Fitting an antibody to an Hpt domain

A protein surface that mixes charged and greasy side chains poses a double problem: a binder must cover the nonpolar parts without leaving buried charges short of partners. Here the surface is a largely helical patch on an Hpt domain-containing protein from Flavobacteriaceae, and the binder is an antibody Fv. All structures and outcomes are computed predictions, with no affinity measurement behind them.

Target sequence: MDEVPNLDYICKLSAGNVTIKNKLINILKEEFPQDVINYHRKINNNELIEASQNVHKIKHKIMILGLVEDYNLSIKHELSLKENNIFFKEDFEIILKKISDYIIKIQE

Starting antibody: VH: QVQLQQWGAGLLKPSETLSLTCGVYGESLSGYYWSWVRQPPGKRLEWIGEIRRKGGSLYHPSLKSRVTISLDMSKNQFSLNLTSVTAADTAVYFCARVNYRRSLSLQPWGQGTLVTVSS VL: DIQMTQSPSFVSASVGDRVTITCRASQGIENNVAWYQQKPGKAPKLVIYAIKPLQSGVPSRFSGSGSGTEFTLTISSLQPEDFATYYCQHDIYYTSFGQGTKLEIK

Predicted structure:
Amino acid sequence: MDEVPNLDYICKLSAGNVTIKNKLINILKEEFPQDVINYHRKINNNELIEASQNVHKIKHKIMILGLVEDYNLSIKHELSLKENNIFFKEDFEIILKKISDYIIKIQE
Amino acid sequence: QVQLQQWGAGLLKPSETLSLTCGVYGESLSGYYWSWVRQPPGKRLEWIGEIRRKGGSLYHPSLKSRVTISLDMSKNQFSLNLTSVTAADTAVYFCARVNYRRSLSLQPWGQGTLVTVSS
Amino acid sequence: DIQMTQSPSFVSASVGDRVTITCRASQGIENNVAWYQQKPGKAPKLVIYAIKPLQSGVPSRFSGSGSGTEFTLTISSLQPEDFATYYCQHDIYYTSFGQGTKLEIK
């Protein structure tokens, strides 16, 4: 079964504190869209080493959303970009789309 | 439900090119990664590489200069070419599907093809 | 590159025995460990993926555990059909298999 993004880890990190939970969610909503824009800009400019740095940032947000298999693929993509290889690009972009769609739907 | 069936020449002379094909039945190539693995007689499994549509291929560094994995989307097949073979390339060769959502584990596998490189 | 080292290389055991096979990684890894069973003349068969989950059709006597650099496959009560060679696998960037553990009848 495909993994679905969820807030279980964020809830765990916030330890029942609603203010902390909402702050973490707001940081995600603000940062992730910009992270995706920066990643695509680097990919489109063929700046693969810099794109790997964007993937490094993004994978931590993937982990926070409980996407274990997607996090593992993101590690592979980061490493492949450092080797000037885009082997995992298509699947990584599917992950980005999945998270982008989820974030739009999050209610506070 | 998904089946992999492989074919190709099993006896080669040194310096020839190994060429194997794997047919995929019951699903499209485009949804998965596809891999070749070999096993020399009495030895461990050795990963050769894998391929994905649009993503290209990824090869083990020790074989990268000699290996090509290709997709044929019209026939729903993928292939292995290994150039300049020697006796060290004698092995059973397997194709396999890579399950991205199961820690990139390999299931199902083809039936295996023994390739012997003569002296 | 991440190297996988299995121990022991051979196990001689009887039906009903409990057997544990260990796989060690040269550096820490996440959930990308799988275990395969291979019988002579056959393709490998996936037993466990992502350290613990059993592949469909695998008996519950098989279990996996581990974290960091050490991972185990345990068979709680050996059956005649379990005598085979077992391989661990990691798949972070380049896939790598352990050297195998041959499980033989005592």

Binder residues are marked HC (heavy chain) or LC (light chain), and unmarked residues belong to the target. Numbering runs sequentially along each chain and follows no antibody scheme. Each mutant is made from, and compared with, the best design so far, called the template. The first template is the starting antibody, which the model cannot place on the target with confidence.

Problem. What happens when HC Y33F removes a hydroxyl from CDR-H1?

Solution. The mutant scores below the template. The aromatic ring survives, but neither design has a reliable binding position, so contacts cannot explain the drop.

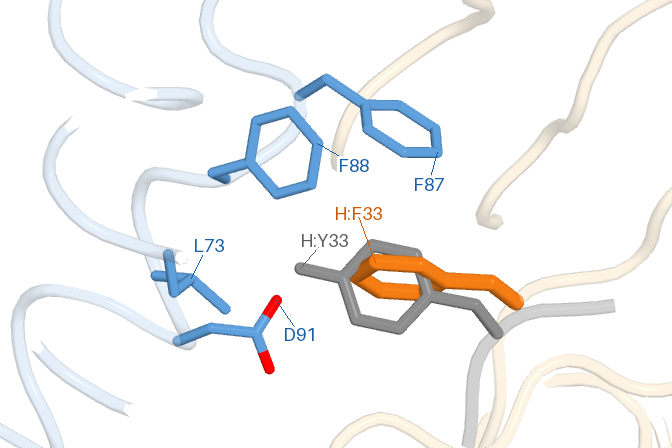
HC Y33F near target L73, F87, F88 and D91, with the old side chain gray, the new one orange and target residues blue. The close-ups each come from a single predicted structure, whose polar contacts are dashed; only those that persist from model to model count as bonds in the text.

Problem. How does HC Y33N + HC R53S, in CDR-H1 and CDR-H2, compare?

Solution. The predicted effect is neutral, and the template stays. A ring and a positive charge give way to small polar groups. HC N33 only grazes F87, and HC S53 finds no lasting partner.

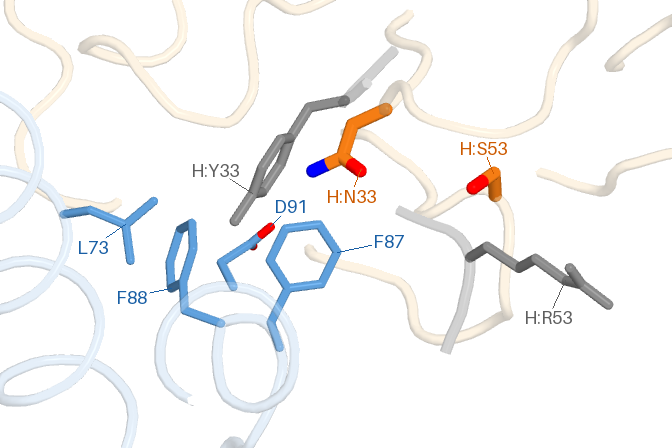
HC Y33N + HC R53S, with target L73, F87, F88 and D91.

Problem. What comes of HC Y100N + LC D91E, in CDR-H3 and CDR-L3?

Solution. The mutant scores about level with the template and is not kept. Exchanging a ring for an amide and lengthening an acid leave the placement of the antibody uncertain.

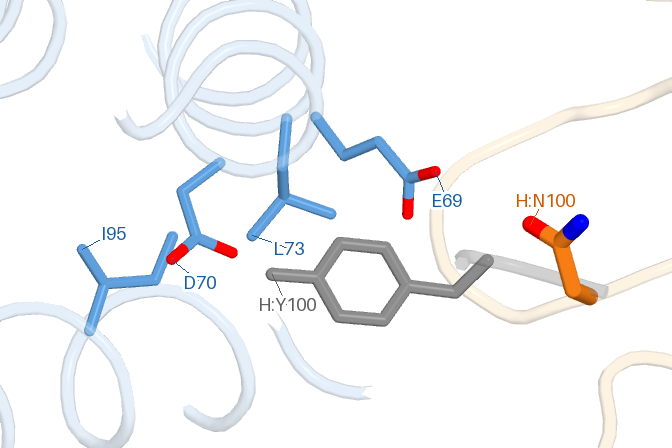
HC Y100N, with target E69, D70, L73 and I95.

Problem. What is the effect of HC Y33L + LC N32G, in CDR-H1 and CDR-L1?

Solution. The predicted effect is negative. One position turns aliphatic and the other loses its side chain, but without a dependable model of the complex, neither can be blamed.

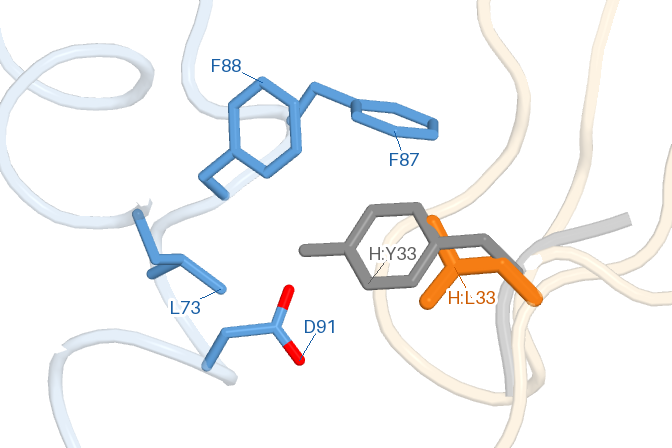
HC Y33L, with target L73, F87, F88 and D91.

Problem. How does HC R101K + LC Y93D fare in CDR-H3 and CDR-L3?

Solution. It scores below the template. The first mutation preserves a positive charge, while the second replaces a ring with an acid. The docking remains unsettled, so the cause is unknown.

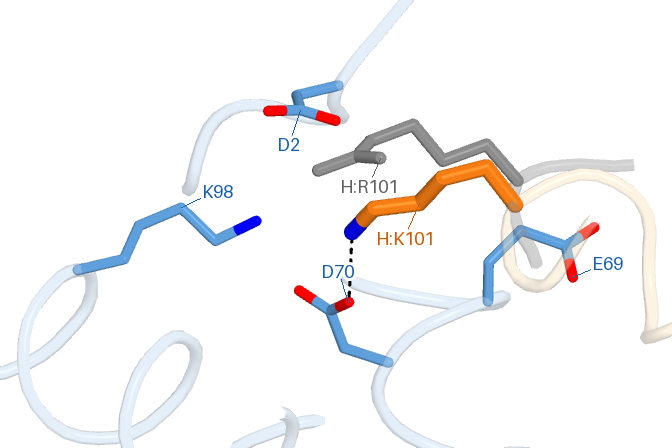
HC R101K, with target D2, E69, D70 and K98.

Problem. What does HC G55T + HC L58Y do in CDR-H2?

Solution. This pair also scores below the template. Both mutations add bulk, and threonine restricts the backbone more than glycine, but there are no trustworthy contacts to interpret.

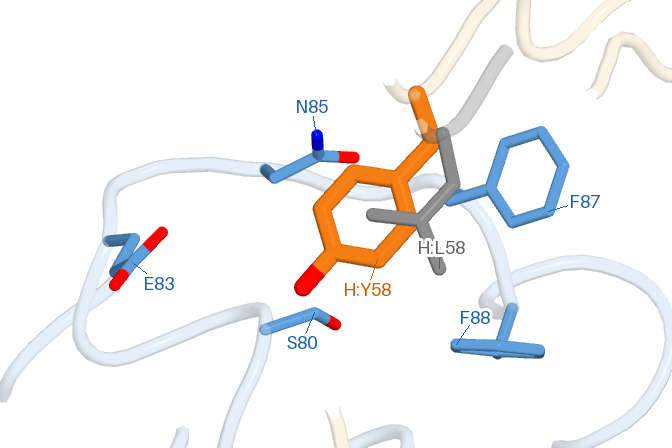
HC L58Y, with target S80, E83, N85, F87 and F88.

Problem. What follows from LC I92Y + LC T95Y in CDR-L3?

Solution. The mutant scores far above the template and replaces it. The antibody now takes a defined position, with LC Y92 lying against I75 and hydrogen bonding to K76 through its own backbone. A broad ring plausibly suits this nonpolar part of the helix. LC Y95 makes no consistent target contact, though it might shape the loop, so the credit belongs to the pair.

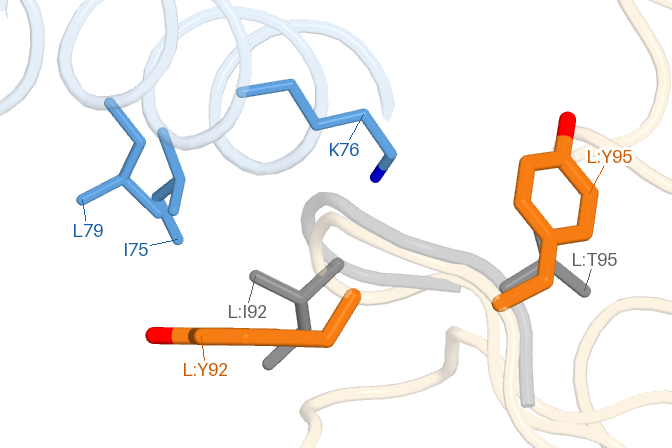
LC I92Y + LC T95Y, with target I75, K76 and L79.

Problem. On this template, what does HC Y33V do in CDR-H1?

Solution. The predicted effect is strongly negative. HC Y33 rests against F87 and F88 and hydrogen bonds to D91, whereas valine reaches only F87. HC Y100 picks up contact with F88, but the salt bridge from HC R52 to E90 disappears, as do the contacts of LC N31 and LC N32 with N72. Tyrosine probably anchors the interface by serving both the aromatic pair and the acid.

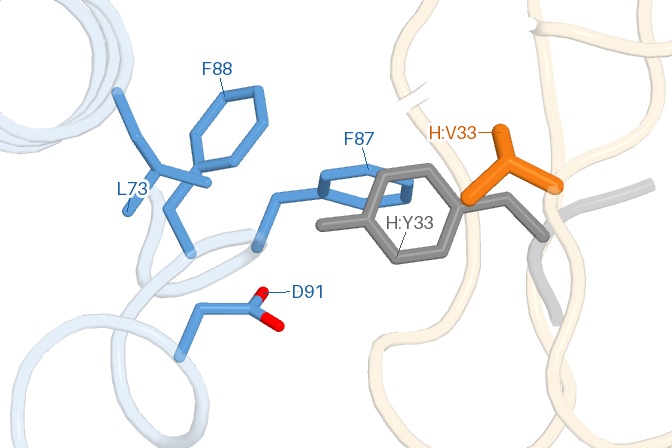
HC Y33V, with target L73, F87, F88 and D91.

Problem. How does HC R52N, in CDR-H2, compare?

Solution. It scores above the template and is carried forward. Like the arginine, HC N52 packs against F87 and hydrogen bonds to its backbone, but it gives up salt bridges to E90 and D91. Neighboring HC R53 now pairs with D91, and the HC S103 backbone bonds to E69, while LC Y93 loses a bond to the S80 backbone. A compact amide may fit better beside F87, leaving its neighbor to supply the charge.

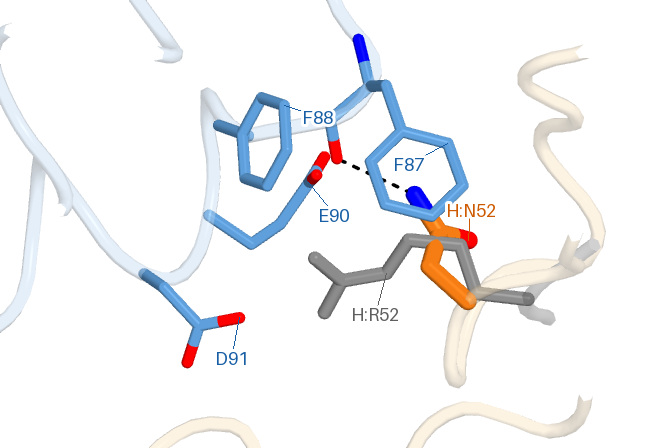
HC R52N, with target F87, F88, E90 and D91.

Problem. What is the effect of LC Y94H in CDR-L3?

Solution. Little changes in the prediction, and the template stays. The tyrosine hydrogen bonds to E83, which the shorter histidine merely brushes. The backbone bond from HC S103 to E69 also goes, suggesting that neither bond is decisive.

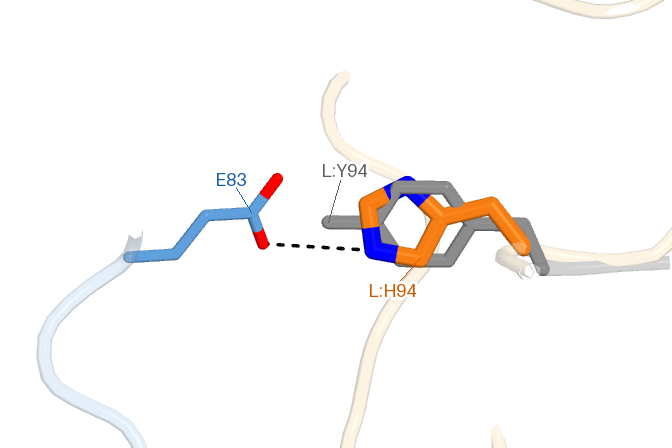
LC Y94H, with target E83.

Problem. What comes of HC L104F + LC D91Y, in CDR-H3 and CDR-L3?

Solution. The predicted effect is positive, and this mutant becomes the template. HC L104 packs against K76, while phenylalanine covers L73 as well. LC Y91 keeps the aspartate's backbone bond to K76, an interaction that needs no acidic side chain. LC Y93 adds its own backbone bond to K76, while LC N32 loses its packing against N72 and its bond to K76. Wider nonpolar coverage may help, but the two mutations are not separated.

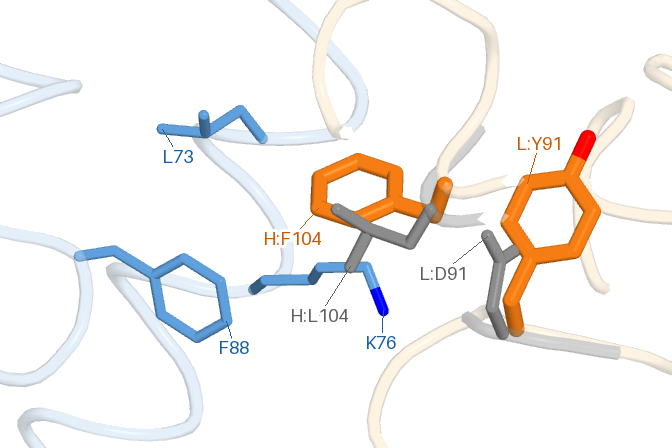
HC L104F + LC D91Y, with target L73, K76 and F88.

Problem. How does HC F104L + LC Y92L fare in CDR-H3 and CDR-L3?

Solution. It scores below the template. HC L104 holds K76 but loses L73. Where LC Y92 covers I75 and L79, leucine only skims I75 and K76. HC S103 loses its bonds to E69 and LC Y93 its backbone bond to K76, although LC N32 regains one to that lysine. Leucine seems to lack the reach of the rings, but each mutation's share is unknown.

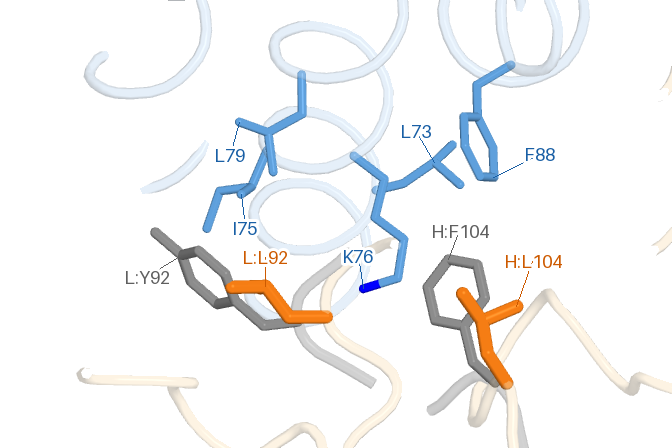
HC F104L + LC Y92L, with target L73, I75, K76, L79 and F88.

Problem. What does HC R101N do in CDR-H3?

Solution. The predicted effect is negative. The arginine's salt bridge to D2 gives way to hydrogen bonds with D2 and the M1 backbone. HC Y100 leaves D91 for M1 and D70, and LC Y93 loses its backbone bond to K76. The long, charged side chain may therefore help position the loop as well as pair with the acid.

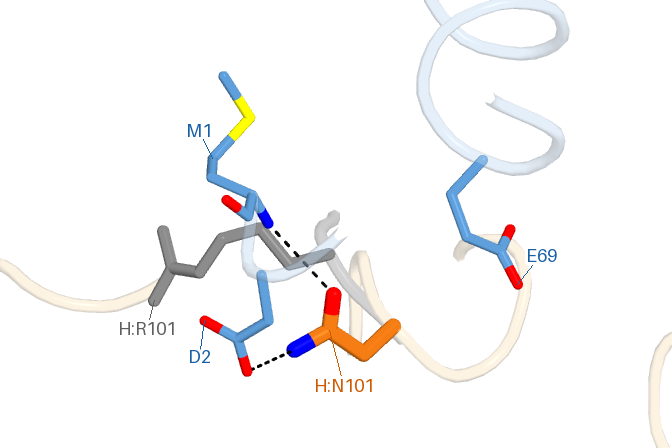
HC R101N, with target M1, D2 and E69.

Problem. What follows from HC S103R + LC Y91M, in CDR-H3 and CDR-L3?

Solution. The mutant scores below the template. HC S103 bonds to E69 through both backbone and side chain, whereas arginine hardly meets it despite the opposite charge. LC M91 retains the backbone bond to K76, but LC Y93 loses its own. New contacts from HC R102 to M1 and E69, and from LC N32 to K76, apparently do not compensate. Either mutation could be responsible.

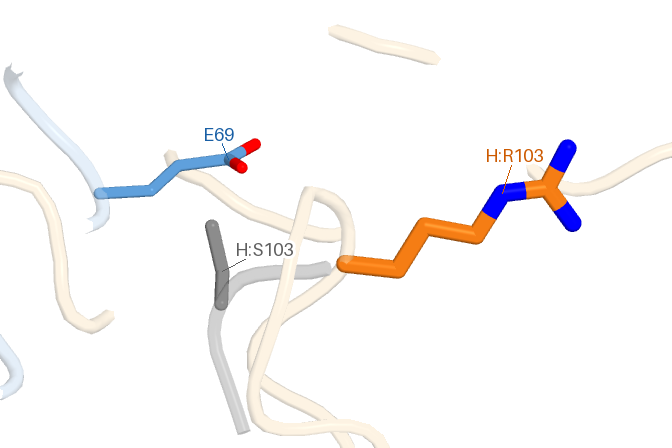
HC S103R, with target E69.

Problem. How does HC S57T + HC R102S, in CDR-H2 and CDR-H3, compare?

Solution. It scores roughly even with the template and is not adopted. HC T57 preserves the backbone bond to N85, and HC S102 is as marginal a neighbor of E69 as the arginine. LC E30 gains packing against Y71, while HC S103 loses both bonds to E69, again suggesting that these are dispensable.

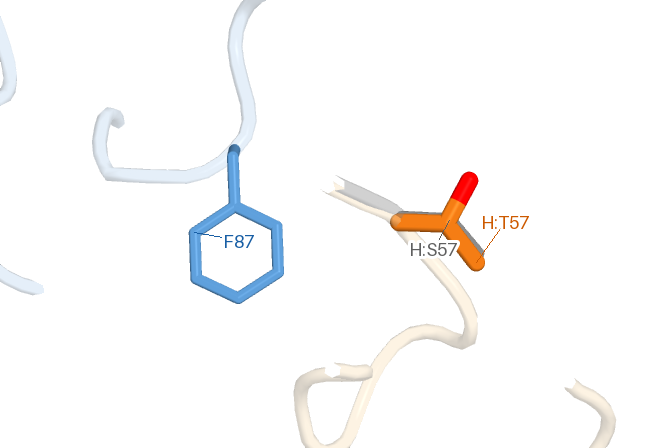
HC S57T, with target F87.

Problem. What is the effect of HC Y33D + LC N32S, in CDR-H1 and CDR-L1?

Solution. The mutant scores far below the template. Aspartate gives up the tyrosine's packing against F87, F88 and D91, and replaces its hydrogen bond to D91 with a like charge nearby. HC Y100 also loses D91, and LC S32 lacks the asparagine's bond to N72. Both mutations may contribute, but the large loss with HC Y33V alone makes the missing tyrosine a likely cause.

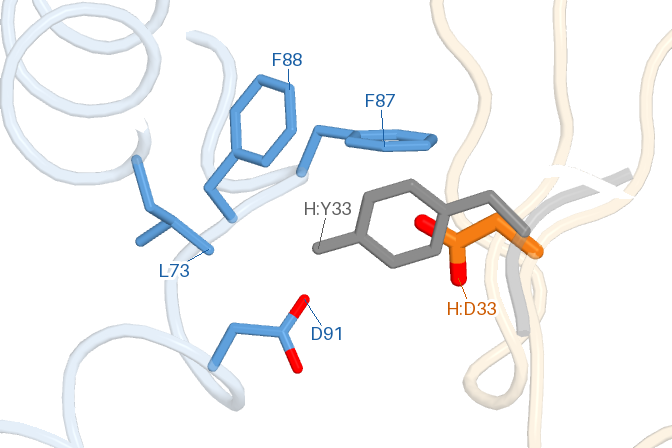
HC Y33D, with target L73, F87, F88 and D91.

Problem. What does LC Y93I do in CDR-L3?

Solution. The predicted effect is negative. LC Y93 stretches across K76, L79, S80 and E83, bonding to E83 and, through its backbone, to K76. Isoleucine retains only the packing against L79 and S80. HC F104 gains contact with F88, and LC N32 and the LC Y92 backbone bond to K76, but these apparently cannot replace a long ring with a polar tip.

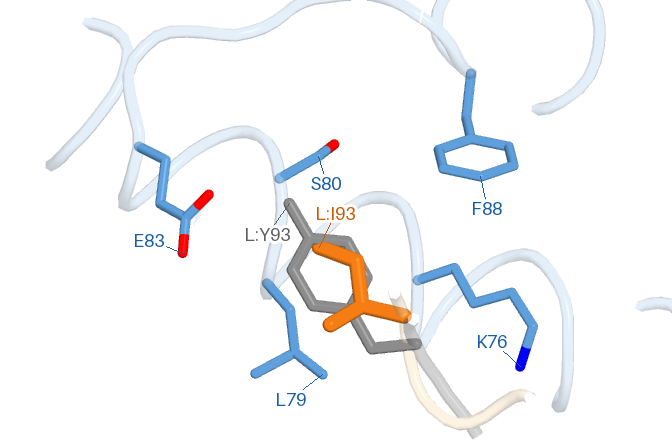
LC Y93I, with target K76, L79, S80, E83 and F88.

The best design overall carries HC R52N + HC L104F + LC D91Y + LC I92Y + LC T95Y. It scores far above the starting antibody, and its interface is modelled with confidence.

Final antibody: VH: QVQLQQWGAGLLKPSETLSLTCGVYGESLSGYYWSWVRQPPGKRLEWIGEINRKGGSLYHPSLKSRVTISLDMSKNQFSLNLTSVTAADTAVYFCARVNYRRSFSLQPWGQGTLVTVSS VL: DIQMTQSPSFVSASVGDRVTITCRASQGIENNVAWYQQKPGKAPKLVIYAIKPLQSGVPSRFSGSGSGTEFTLTISSLQPEDFATYYCQHYYYYYSFGQGTKLEIK

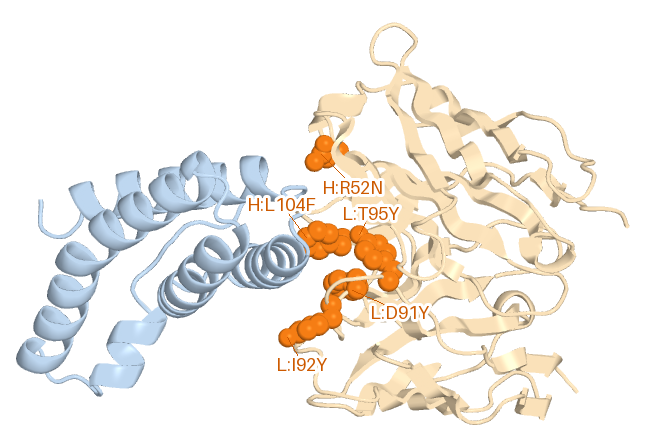
The whole final complex, with the target pale blue, the binder pale orange and the side chains that differ from the start as orange spheres.

Against this target, the predictions favor aromatic coverage with well-placed polar partners. Around F87, F88 and D91, they favor tyrosine at HC 33 and a compact asparagine at HC 52, with HC L58 adding packing and HC R53 and HC Y100 engaging D91. Along the helix, they favor tyrosine at LC 93, spanning K76 to E83, and backbone hydrogen bonds from CDR-L3 to K76. Rings at LC 92, over I75 and L79, and HC 104, over L73 and K76, also appear useful, though that evidence comes from paired mutations. Arginine at HC 101 suits D2, while HC 57, HC 102 and LC 94 seem more tolerant.

The predictions argue against swapping the main rings for smaller aliphatic side chains, placing an acid beside D91, or assuming that more positive charge must help near the target's acids. A charge seems useful only where its side chain fits and reaches a partner.